# Fitting an antibody to an ABM domain from Coniochaeta

Covering a protein surface means taking away its water. Nonpolar side chains welcome that, while charged ones need a new partner in exchange. This site on an ABM domain-containing protein from Coniochaeta had both kinds, spread over helices and strands, so an antibody Fv had to suit both at once.

Target sequence: MAIVDLTAALTLNPGKLKRLLEEFDSISKFVKANEPGVLRYELHRGLPEKNGGADIVIIREIYASEDAQKAHLETPQCQAFIKAMEEEKLCSDVKVVFTATKADLGFASRL

Starting Fv: VH: EVQLVQSGAEVKKPGASVKVSCKASGYLFVFHYIYWVRQAPGQGLEWIGEIFILDNEKNFNEKFKSRATLTVDTSTSTAYLELSSLRSEDTAVYYCARNRSGDYWGQGTLVTVSS VL: DIQMTQSPSSLSASVGDRVTITCKASQNVYDKVAWFQQKPGKAPKGLIRSASILESGVPSRFSGSGSGTDFTLTISSLQPEDFATYYCQQYYDTPLTFGQGTKVEIK

Predicted complex (target, then binder):
């Protein structure tokens, strides 16, 4: 059973941050309540003043397995989120990077 | 505003390979399938295969699975079909289309295979 | 593989006629059927998805119906620009498959 670890980088269209945050809040609450196979599902807002004026959102996602990631994609809630992003033109670009943790390099937290 | 723009016509000899590109714009590329279809002169539509961009999952028509390669470049929102070991019966117009329902189509790429 | 069988293979009709094209799947495909229009020298154009949902920009004279194995494309009042070949496609299971096509000629 292989962990699926990915980072999504969303480049927002002007004035769309509030709507994206509303939609993410809705899906993240559903995920937390209903999808125990989703181990991390968090959003980080970029700072436009440090990013050349770009309004970027980072979403960190960790799934317990490939099956858990596929099941998440297939939920009506995930499909509605994607549909909202496209129909309301929340983003001009979405990049997705799949990674693995290199456990012998760096550290996760001092907590 | 969804567009799929394909590369230009190709003339190839039997045994060669061809790589056709399909550049997508006007939508969020990673969330959709791209499938490939060909149409020989005067013939119907023949599905070659598909790729789901997000996870790189691919499915092929058994007829093509040993010779067809589907790849993507997400940095340029471009999908590619490569067909190897070309034969004269591979002469056709090749199309890319978005989603399993084929809701948007590229303009087509004529590939001619002749000796 | 799921076979899609269209009928008729061709037809001739007058402007204003009601045209019906049928498509039969070799097994249950639920509502996972699309219809396409292709004019000579052009790429196919999506008309219908999910058996009955019109794609954006498609004139309302086009409609689709059916589920399971039997599907129908209807043009309620044929126009001169509707001269084309029409295809059905199932997308329930891979390999995705097309009907043989129906050529519609305007008298």
């Amino acid at each position: 059973m292989a962990i699926v670890d990915l980072t999504a980088a969303l480049t927002l269209n002007p004035g769309k941050l509030k709507r994206l945050l509303e939609e993410f809040d809705s899906i993240s609450k559903f995920v937390k309540a209903n999808e125990p196979g989703v181990l991390r599902y968090e959003l980080h807002r970029g700072l436009p003043e440090k990013n050349g004026g770009a309004d970027i959102v980072i979403i960190r996602e960790i799934y317990a397995s490939e099956d858990a990631q596929k099941a998440h994609l297939e939920t009506p809630q995930c499909q509605a989120f994607i549909k909202a992003m496209e129909e309301e033109k929340l983003c001009s670009d979405v990049k997705v990077v799949f990674t693995a943790t290199k456990a012998d390099l760096g550290f996760a937290s001092r907590l | 505003e969804v567009q799929l723009v394909q590369s230009g016509a190709e003339v190839k000899k039997p045994g060669a390979s061809v790589k056709v590109s399909c550049k997508a714009s006007g939508y969020l590329f990673v969330f959709h399938y791209i499938y490939w279809v060909r149409q020989a002169p005067g013939q119907g539509l023949e599905w070659i295969g598909e790729i789901f961009i997000l996870d790189n999952e691919k499915n092929f028509n058994e007829k093509f699975k040993s010779r067809a390669t589907l790849t993507v470049d997400t940095s340029t929102s471009t999908a590619y079909l490569e067909l190897s070991s070309l034969r004269s019966e591979d002469t056709a117009v090749y199309y890319c289309a978005r989603n399993r329902s084929g809701d948007y189509w590229g303009q087509g790429t004529l590939v001619t295979v002749s000796s | 593989d799921i076979q899609m069988t269209q009928s008729p293979s061709s037809l001739s009709a007058s402007v204003g006629d009601r045209v019906t094209i049928t498509c039969k799947a070799s097994q249950n495909v639920y509502d996972k059927v699309a219809w396409f229009q292709q004019k000579p020298g052009k790429a196919p154009k999506g008309l219908i998805r999910s058996a009955s949902i019109l794609e954006s920009g498609v004139p309302s004279r086009f409609s689709g119906s059916g589920s399971g194995t039997d599907f129908t494309l209807t043009i309620s009042s044929l126009q001169p620009e509707d001269f084309a070949t029409y295809y059905c496609q199932q997308y329930y299971d891979t390999p995705l498959t097309f009907g043989q096509g129906t050529k519609v000629e305007i008298k």

All structures and outcomes here came from computer prediction, and none was measured at the bench. Antibody residues carry H: for the heavy chain or L: for the light chain, and target residues have no prefix. Numbering runs sequentially along each chain. A script chose the substitutions, and each design was built on and compared with the best so far, called the incumbent.

## Heavy-chain contacts and light-chain loops

The first design combined H:leucine 28 to histidine, H:phenylalanine 31 to tyrosine and H:leucine 54 to threonine, and was predicted to bind far less tightly than the start. H:Leu28 had rested against Met85, Glu86 and Val94, H:Phe31 against Ile82, Met85 and Val94, and H:Leu54 against Leu73 and Val96. The variant had no reliable placement on the target. Adding polar groups to these largely greasy contacts was a plausible cause, though no single substitution could be blamed.

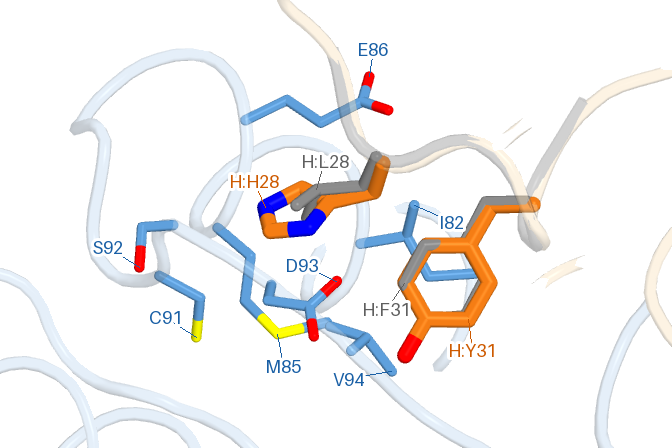
H:Phe31 to Tyr and H:Leu28 to His, overlaid on the earlier pose near Ile82, Met85, Glu86 and Val94, with old side chains gray, new ones orange and target residues blue. Dashes in these pictures mark polar contacts in a single prediction; some don't hold up in repeat predictions, and the text doesn't count them.

Against the incumbent, L:tyrosine 30 to glycine, L:valine 33 to leucine and L:threonine 94 to valine together likely won on predicted binding. None of these positions touched the target consistently before or after, so the contacts did not explain the gain. All three were carried forward.

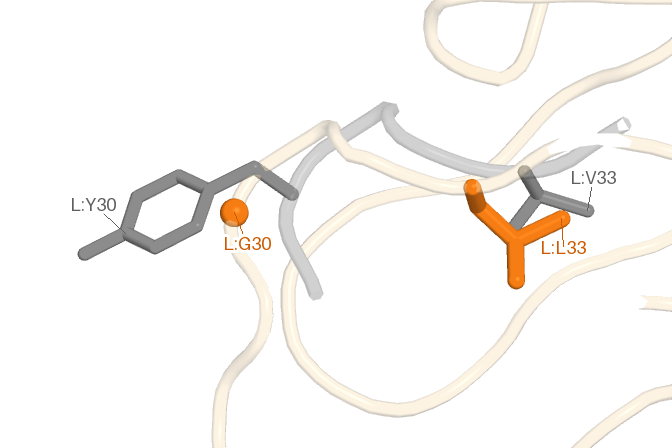
L:Tyr30 to Gly and L:Val33 to Leu, with no target residue near enough to draw.

## The nonpolar surface from Ile82 to Leu73

Next came H:phenylalanine 31 to leucine, and modelled binding dropped sharply. The ring had lain against Ile82, Met85 and Val94, whereas the leucine variant could not be placed with confidence. Since leucine is also nonpolar, the position seemed to need the size or flat shape of the ring as well.

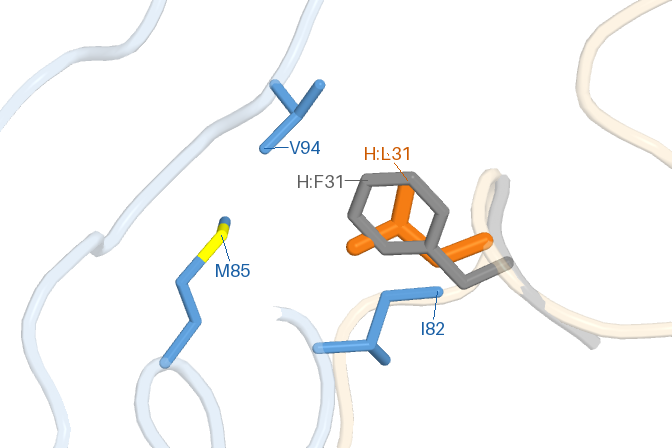
H:Phe31 to Leu beside Ile82, Met85 and Val94.

A design with H:leucine 28 to histidine, H:phenylalanine 31 to isoleucine and H:leucine 54 to valine was expected to bind much more weakly than the incumbent. Its pose was uncertain, leaving no clear replacement for the packing around Met85, Val94 and Leu73, or for the backbone hydrogen bond that H:Leu28 now made to Glu86. Smaller side chains at H:31 and H:54 may have left gaps, but the effects could not be separated.

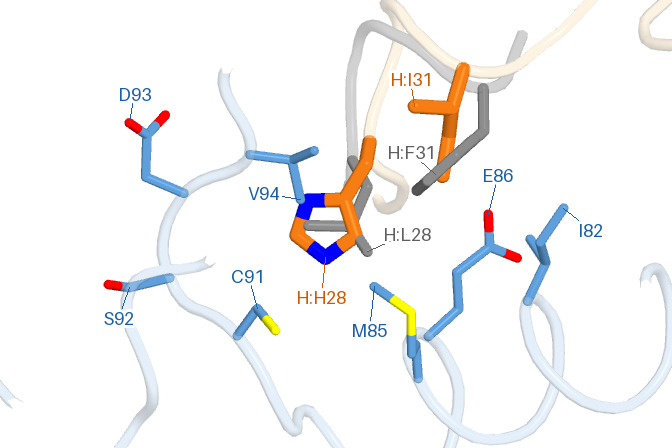
H:Leu28 to His and H:Phe31 to Ile near Ile82, Met85, Glu86 and Val94.

In the predicted comparison, H:leucine 54 to arginine likely lost by a wide margin. Leucine had covered Leu73 and Val96, and arginine gave no dependable complex. Its charged tip is costly to pull out of water, and those nonpolar neighbours probably offered little in return.

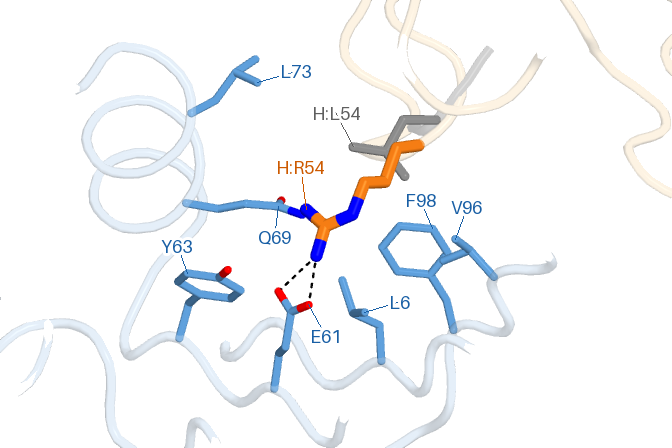
H:Leu54 to Arg among Glu61, Gln69, Leu73, Val96 and Phe98.

With H:phenylalanine 52 to histidine, H:leucine 54 to proline and H:asparagine 99 to aspartate, computed binding fell steeply. H:Phe52 and H:Leu54 had both leaned on Leu73, while H:Asn99 had no lasting contact. The variant's position was unresolved. Proline shortens the side chain and constrains the backbone, which made it one suspect among the three.

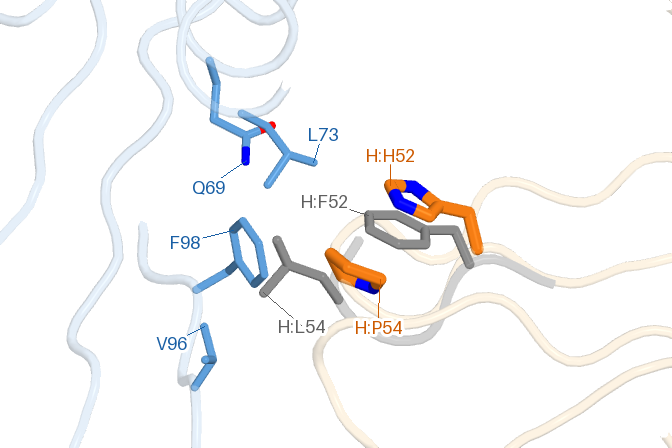
H:Leu54 to Pro and H:Phe52 to His, overlaid on the earlier pose near Gln69, Leu73, Val96 and Phe98.

The variant carrying H:phenylalanine 31 to tyrosine, H:phenylalanine 52 to methionine and H:leucine 54 to lysine was predicted to hold the target far less tightly. The original residues had spanned the surface from Ile82 to Leu73, and no trustworthy arrangement replaced theirs. Lysine may have posed the same charge problem as arginine, although the accompanying changes left that open.

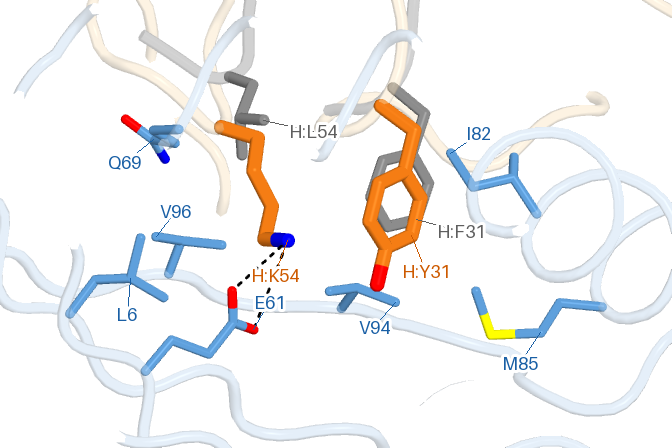
H:Leu54 to Lys and H:Phe31 to Tyr, with Gln69, Ile82, Met85, Val94 and Val96.

## CDR-H1 and the rim of the site

Against the incumbent, H:tyrosine 27 to arginine likely lost heavily on predicted binding. Tyrosine had only grazed Glu86, so its contacts hardly explained why the variant lacked a convincing pose. An aromatic residue here often supports the fold of CDR-H1, and removing it may have disturbed the loop.

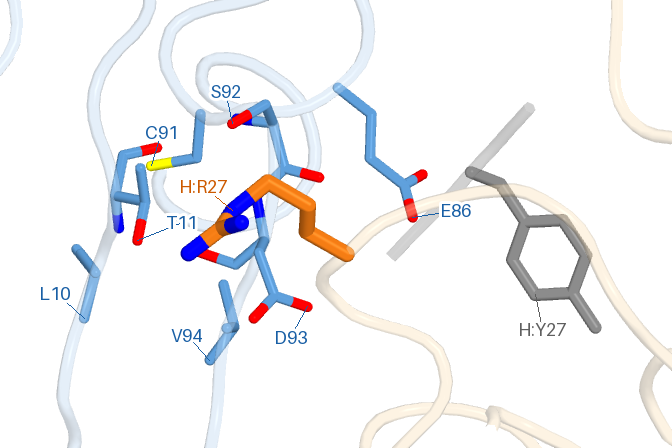
H:Tyr27 to Arg, overlaid on the earlier pose near Glu86, Cys91 and Val94.

When the substitution was H:phenylalanine 31 to asparagine, binding fell a long way in the model. No well-defined interface succeeded the ring's packing with Ile82, Met85 and Val94. A small amide would presumably cover less of them and find no side-chain hydrogen bonds to replace those it made with water.

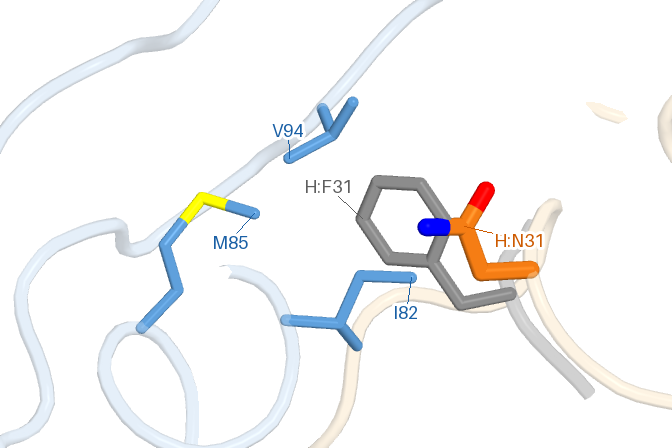
H:Phe31 to Asn, overlaid on the earlier pose beside Ile82, Met85 and Val94.

Taken alone, H:aspartate 55 to glutamate was expected to bind much less tightly than the incumbent. Aspartate had brushed Gln69, Lys70 and Phe98, and the glutamate variant had no secure placement. The charge was unchanged, so the extra methylene may have upset the loop's fit, but such faint contacts gave no firm explanation.

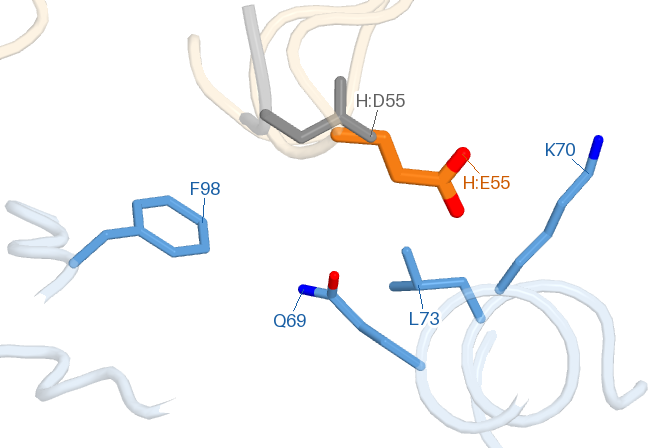
H:Asp55 to Glu near Gln69, Lys70, Leu73 and Phe98.

H:aspartate in place of phenylalanine 31 likely lost by a large margin in the prediction. The ring's contacts with Ile82, Met85 and Val94 again gave way to an uncertain pose. Like leucine and asparagine, aspartate lacked the broad aromatic face, and burying its charge probably added a further cost.

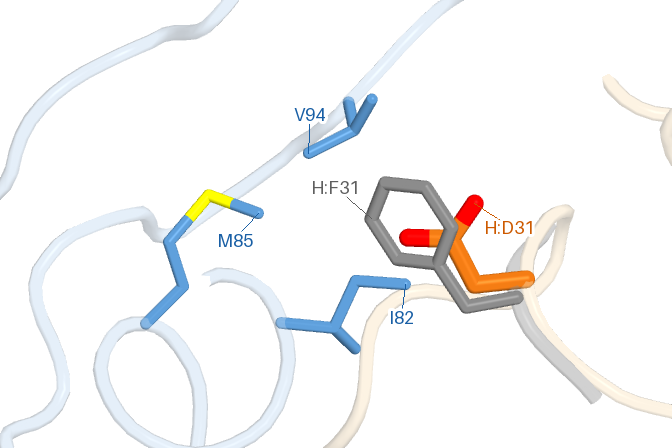
H:Phe31 to Asp, overlaid on the earlier pose beside Ile82, Met85 and Val94.

## CDR-H2 opposite Leu73 and Val96

H:leucine 54 to valine was then tried by itself, and modelled binding dropped greatly. Leucine had reached Leu73 and Val96, but the valine variant could not be positioned reliably. Valine is just as uncharged, yet shorter and branched next to the backbone, which suggested that reach and shape mattered here.

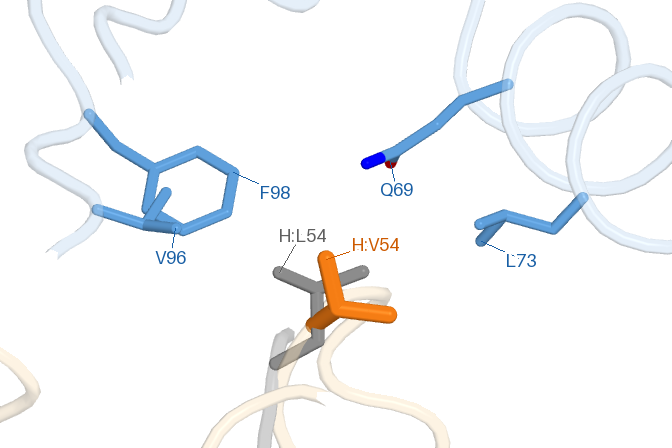
H:Leu54 to Val near Gln69, Leu73, Val96 and Phe98.

On its own, H:phenylalanine 52 to asparagine was predicted to bind more tightly than the incumbent. The ring had touched Leu73, whereas asparagine made no persistent target contact. Elsewhere, H:Val30 gained packing against Val96, so removing the bulky ring may have let the loops settle differently. The earlier histidine and methionine here had come with other changes and offered no clean comparison. H:Asn52 joined the incumbent.

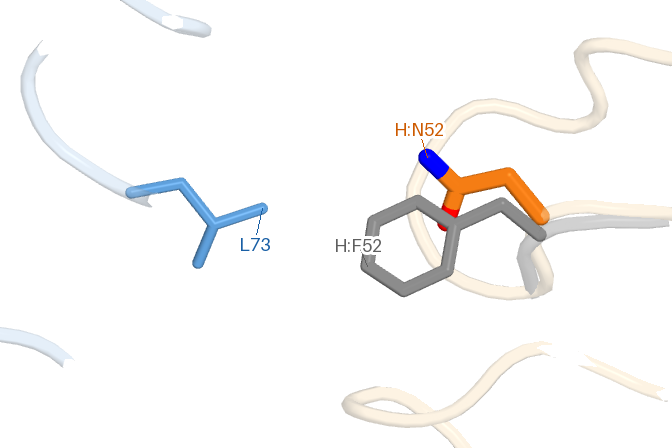
H:Phe52 to Asn beside Leu73.

Against that new incumbent, H:leucine 54 to methionine likely won on computed binding. Methionine kept the contacts with Leu73 and Val96 and extended them to Phe98. Its long, flexible side chain apparently supplied the reach that valine lacked without the charge that arginine brought. This substitution was also kept.

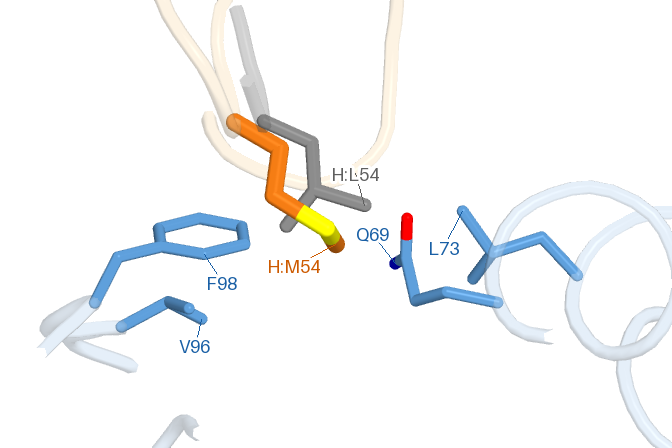
H:Leu54 to Met among Gln69, Leu73, Val96 and Phe98.

## Around Glu86, Lys70 and Phe98

With H:leucine 28 to glycine, predicted binding fell sharply. Leucine had packed against Met85, Glu86 and Val94 while its backbone hydrogen-bonded to Glu86, and the glycine variant had no dependable pose. Glycine retains the backbone atoms for that bond, so the loss probably reflected the missing side chain or a looser loop.

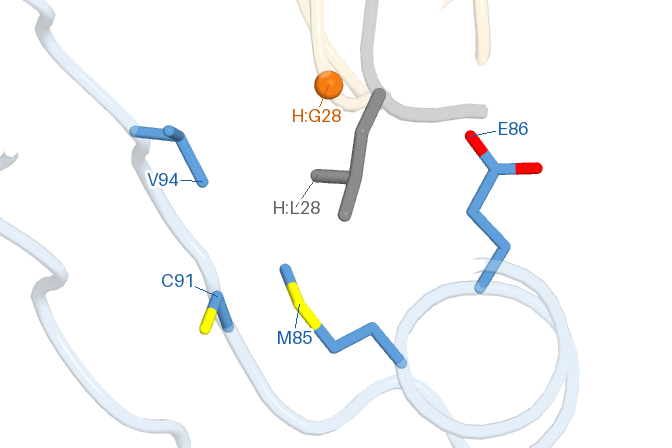
H:Leu28 to Gly near Met85, Glu86, Cys91 and Val94.

The H:leucine 28 to lysine variant was expected to bind far more weakly than the incumbent. Lysine could in principle have paired with Glu86, but no credible complex emerged to replace leucine's contacts. Together with glycine, it suggested that Met85 and Val94 were best met by a compact nonpolar side chain.

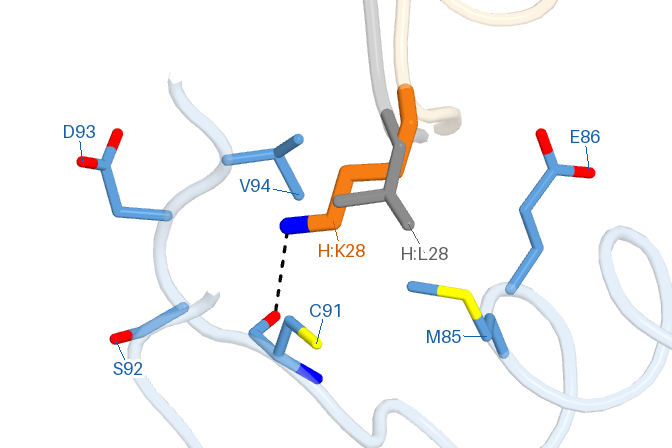
H:Leu28 to Lys near Met85, Glu86, Asp93 and Val94.

Combining H:tyrosine 27 to lysine, H:phenylalanine 31 to tyrosine and H:aspartate 55 to glutamate likely lost badly on modelled binding. In this incumbent, H:Asp55 formed a salt bridge with Lys70 and lay against Phe98, though it also sat near the like-charged Glu66. H:Tyr27 still skimmed Glu86, and H:Phe31 still met Ile82, Met85 and Val94. The variant's placement was unreliable. Glutamate at H:55 had already fared poorly alone, so the result could not be pinned on either CDR-H1 change.

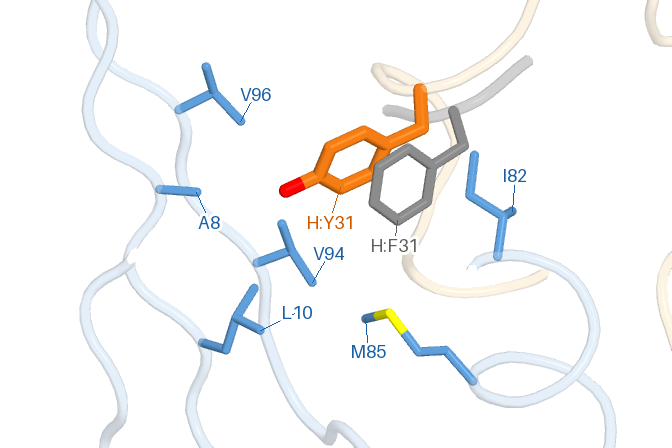
H:Phe31 to Tyr among Ile82, Met85, Val94 and Val96.

H:methionine 54 to proline was tried, and binding dropped steeply according to the model. Proline still touched Leu73 and made a backbone hydrogen bond to Gln69, but methionine's contacts with Val96 and Phe98 were gone. Neighbouring H:Asp55 also shifted its packing from Phe98 to Leu73. The new hydrogen bond apparently could not repay the lost coverage of the strand.

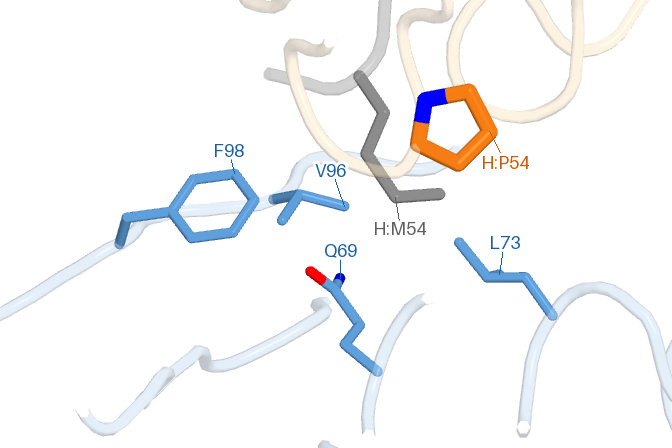
H:Met54 to Pro near Gln69, Leu73, Val96 and Phe98.

## What this target wants from a binder

The best design overall carried L:Gly30, L:Leu33, L:Val94, H:Asn52 and H:Met54. It was predicted to bind far better than the start, with a confidently modelled interface.

Final Fv: VH: EVQLVQSGAEVKKPGASVKVSCKASGYLFVFHYIYWVRQAPGQGLEWIGEINIMDNEKNFNEKFKSRATLTVDTSTSTAYLELSSLRSEDTAVYYCARNRSGDYWGQGTLVTVSS VL: DIQMTQSPSSLSASVGDRVTITCKASQNVGDKLAWFQQKPGKAPKGLIRSASILESGVPSRFSGSGSGTDFTLTISSLQPEDFATYYCQQYYDVPLTFGQGTKVEIK

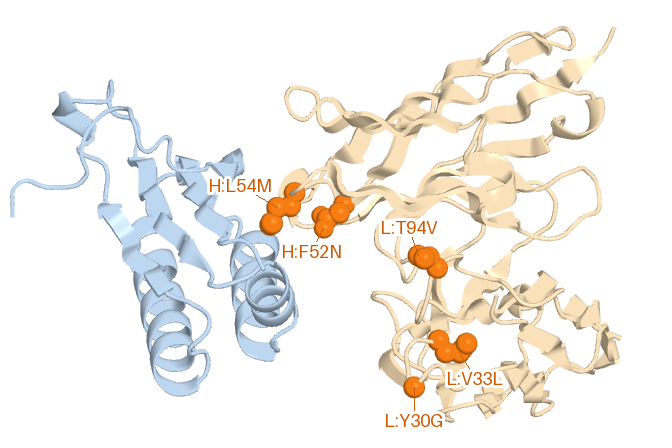
The whole final complex, with the target pale blue, the binder pale orange and side chains that differ from the start as orange spheres.

The predictions favored a nonpolar core built from CDR-H1 and CDR-H2. That meant leucine at H:28 against Met85 and Val94, phenylalanine at H:31 against Ile82, Met85 and Val94, and a long, uncharged side chain at H:54, with methionine reaching Leu73, Val96 and Phe98. H:Val30, never varied, added packing on Val94 and Val96. At H:52, a small asparagine was preferred to phenylalanine despite the lost contact.

Polar partners lined the rim. H:His32 and the backbone of H:Leu28 hydrogen-bonded to Glu86, while H:Asp55 and H:Glu57 formed salt bridges with Lys70, although both lay close to Glu66.

The predictions disfavored shrinking or charging the side chains at H:28, H:31 and H:54, lengthening H:Asp55 to glutamate, and replacing H:Tyr27 with arginine. Tyrosine at H:31 appeared only in poorly scoring combinations, which left phenylalanine as the supported choice.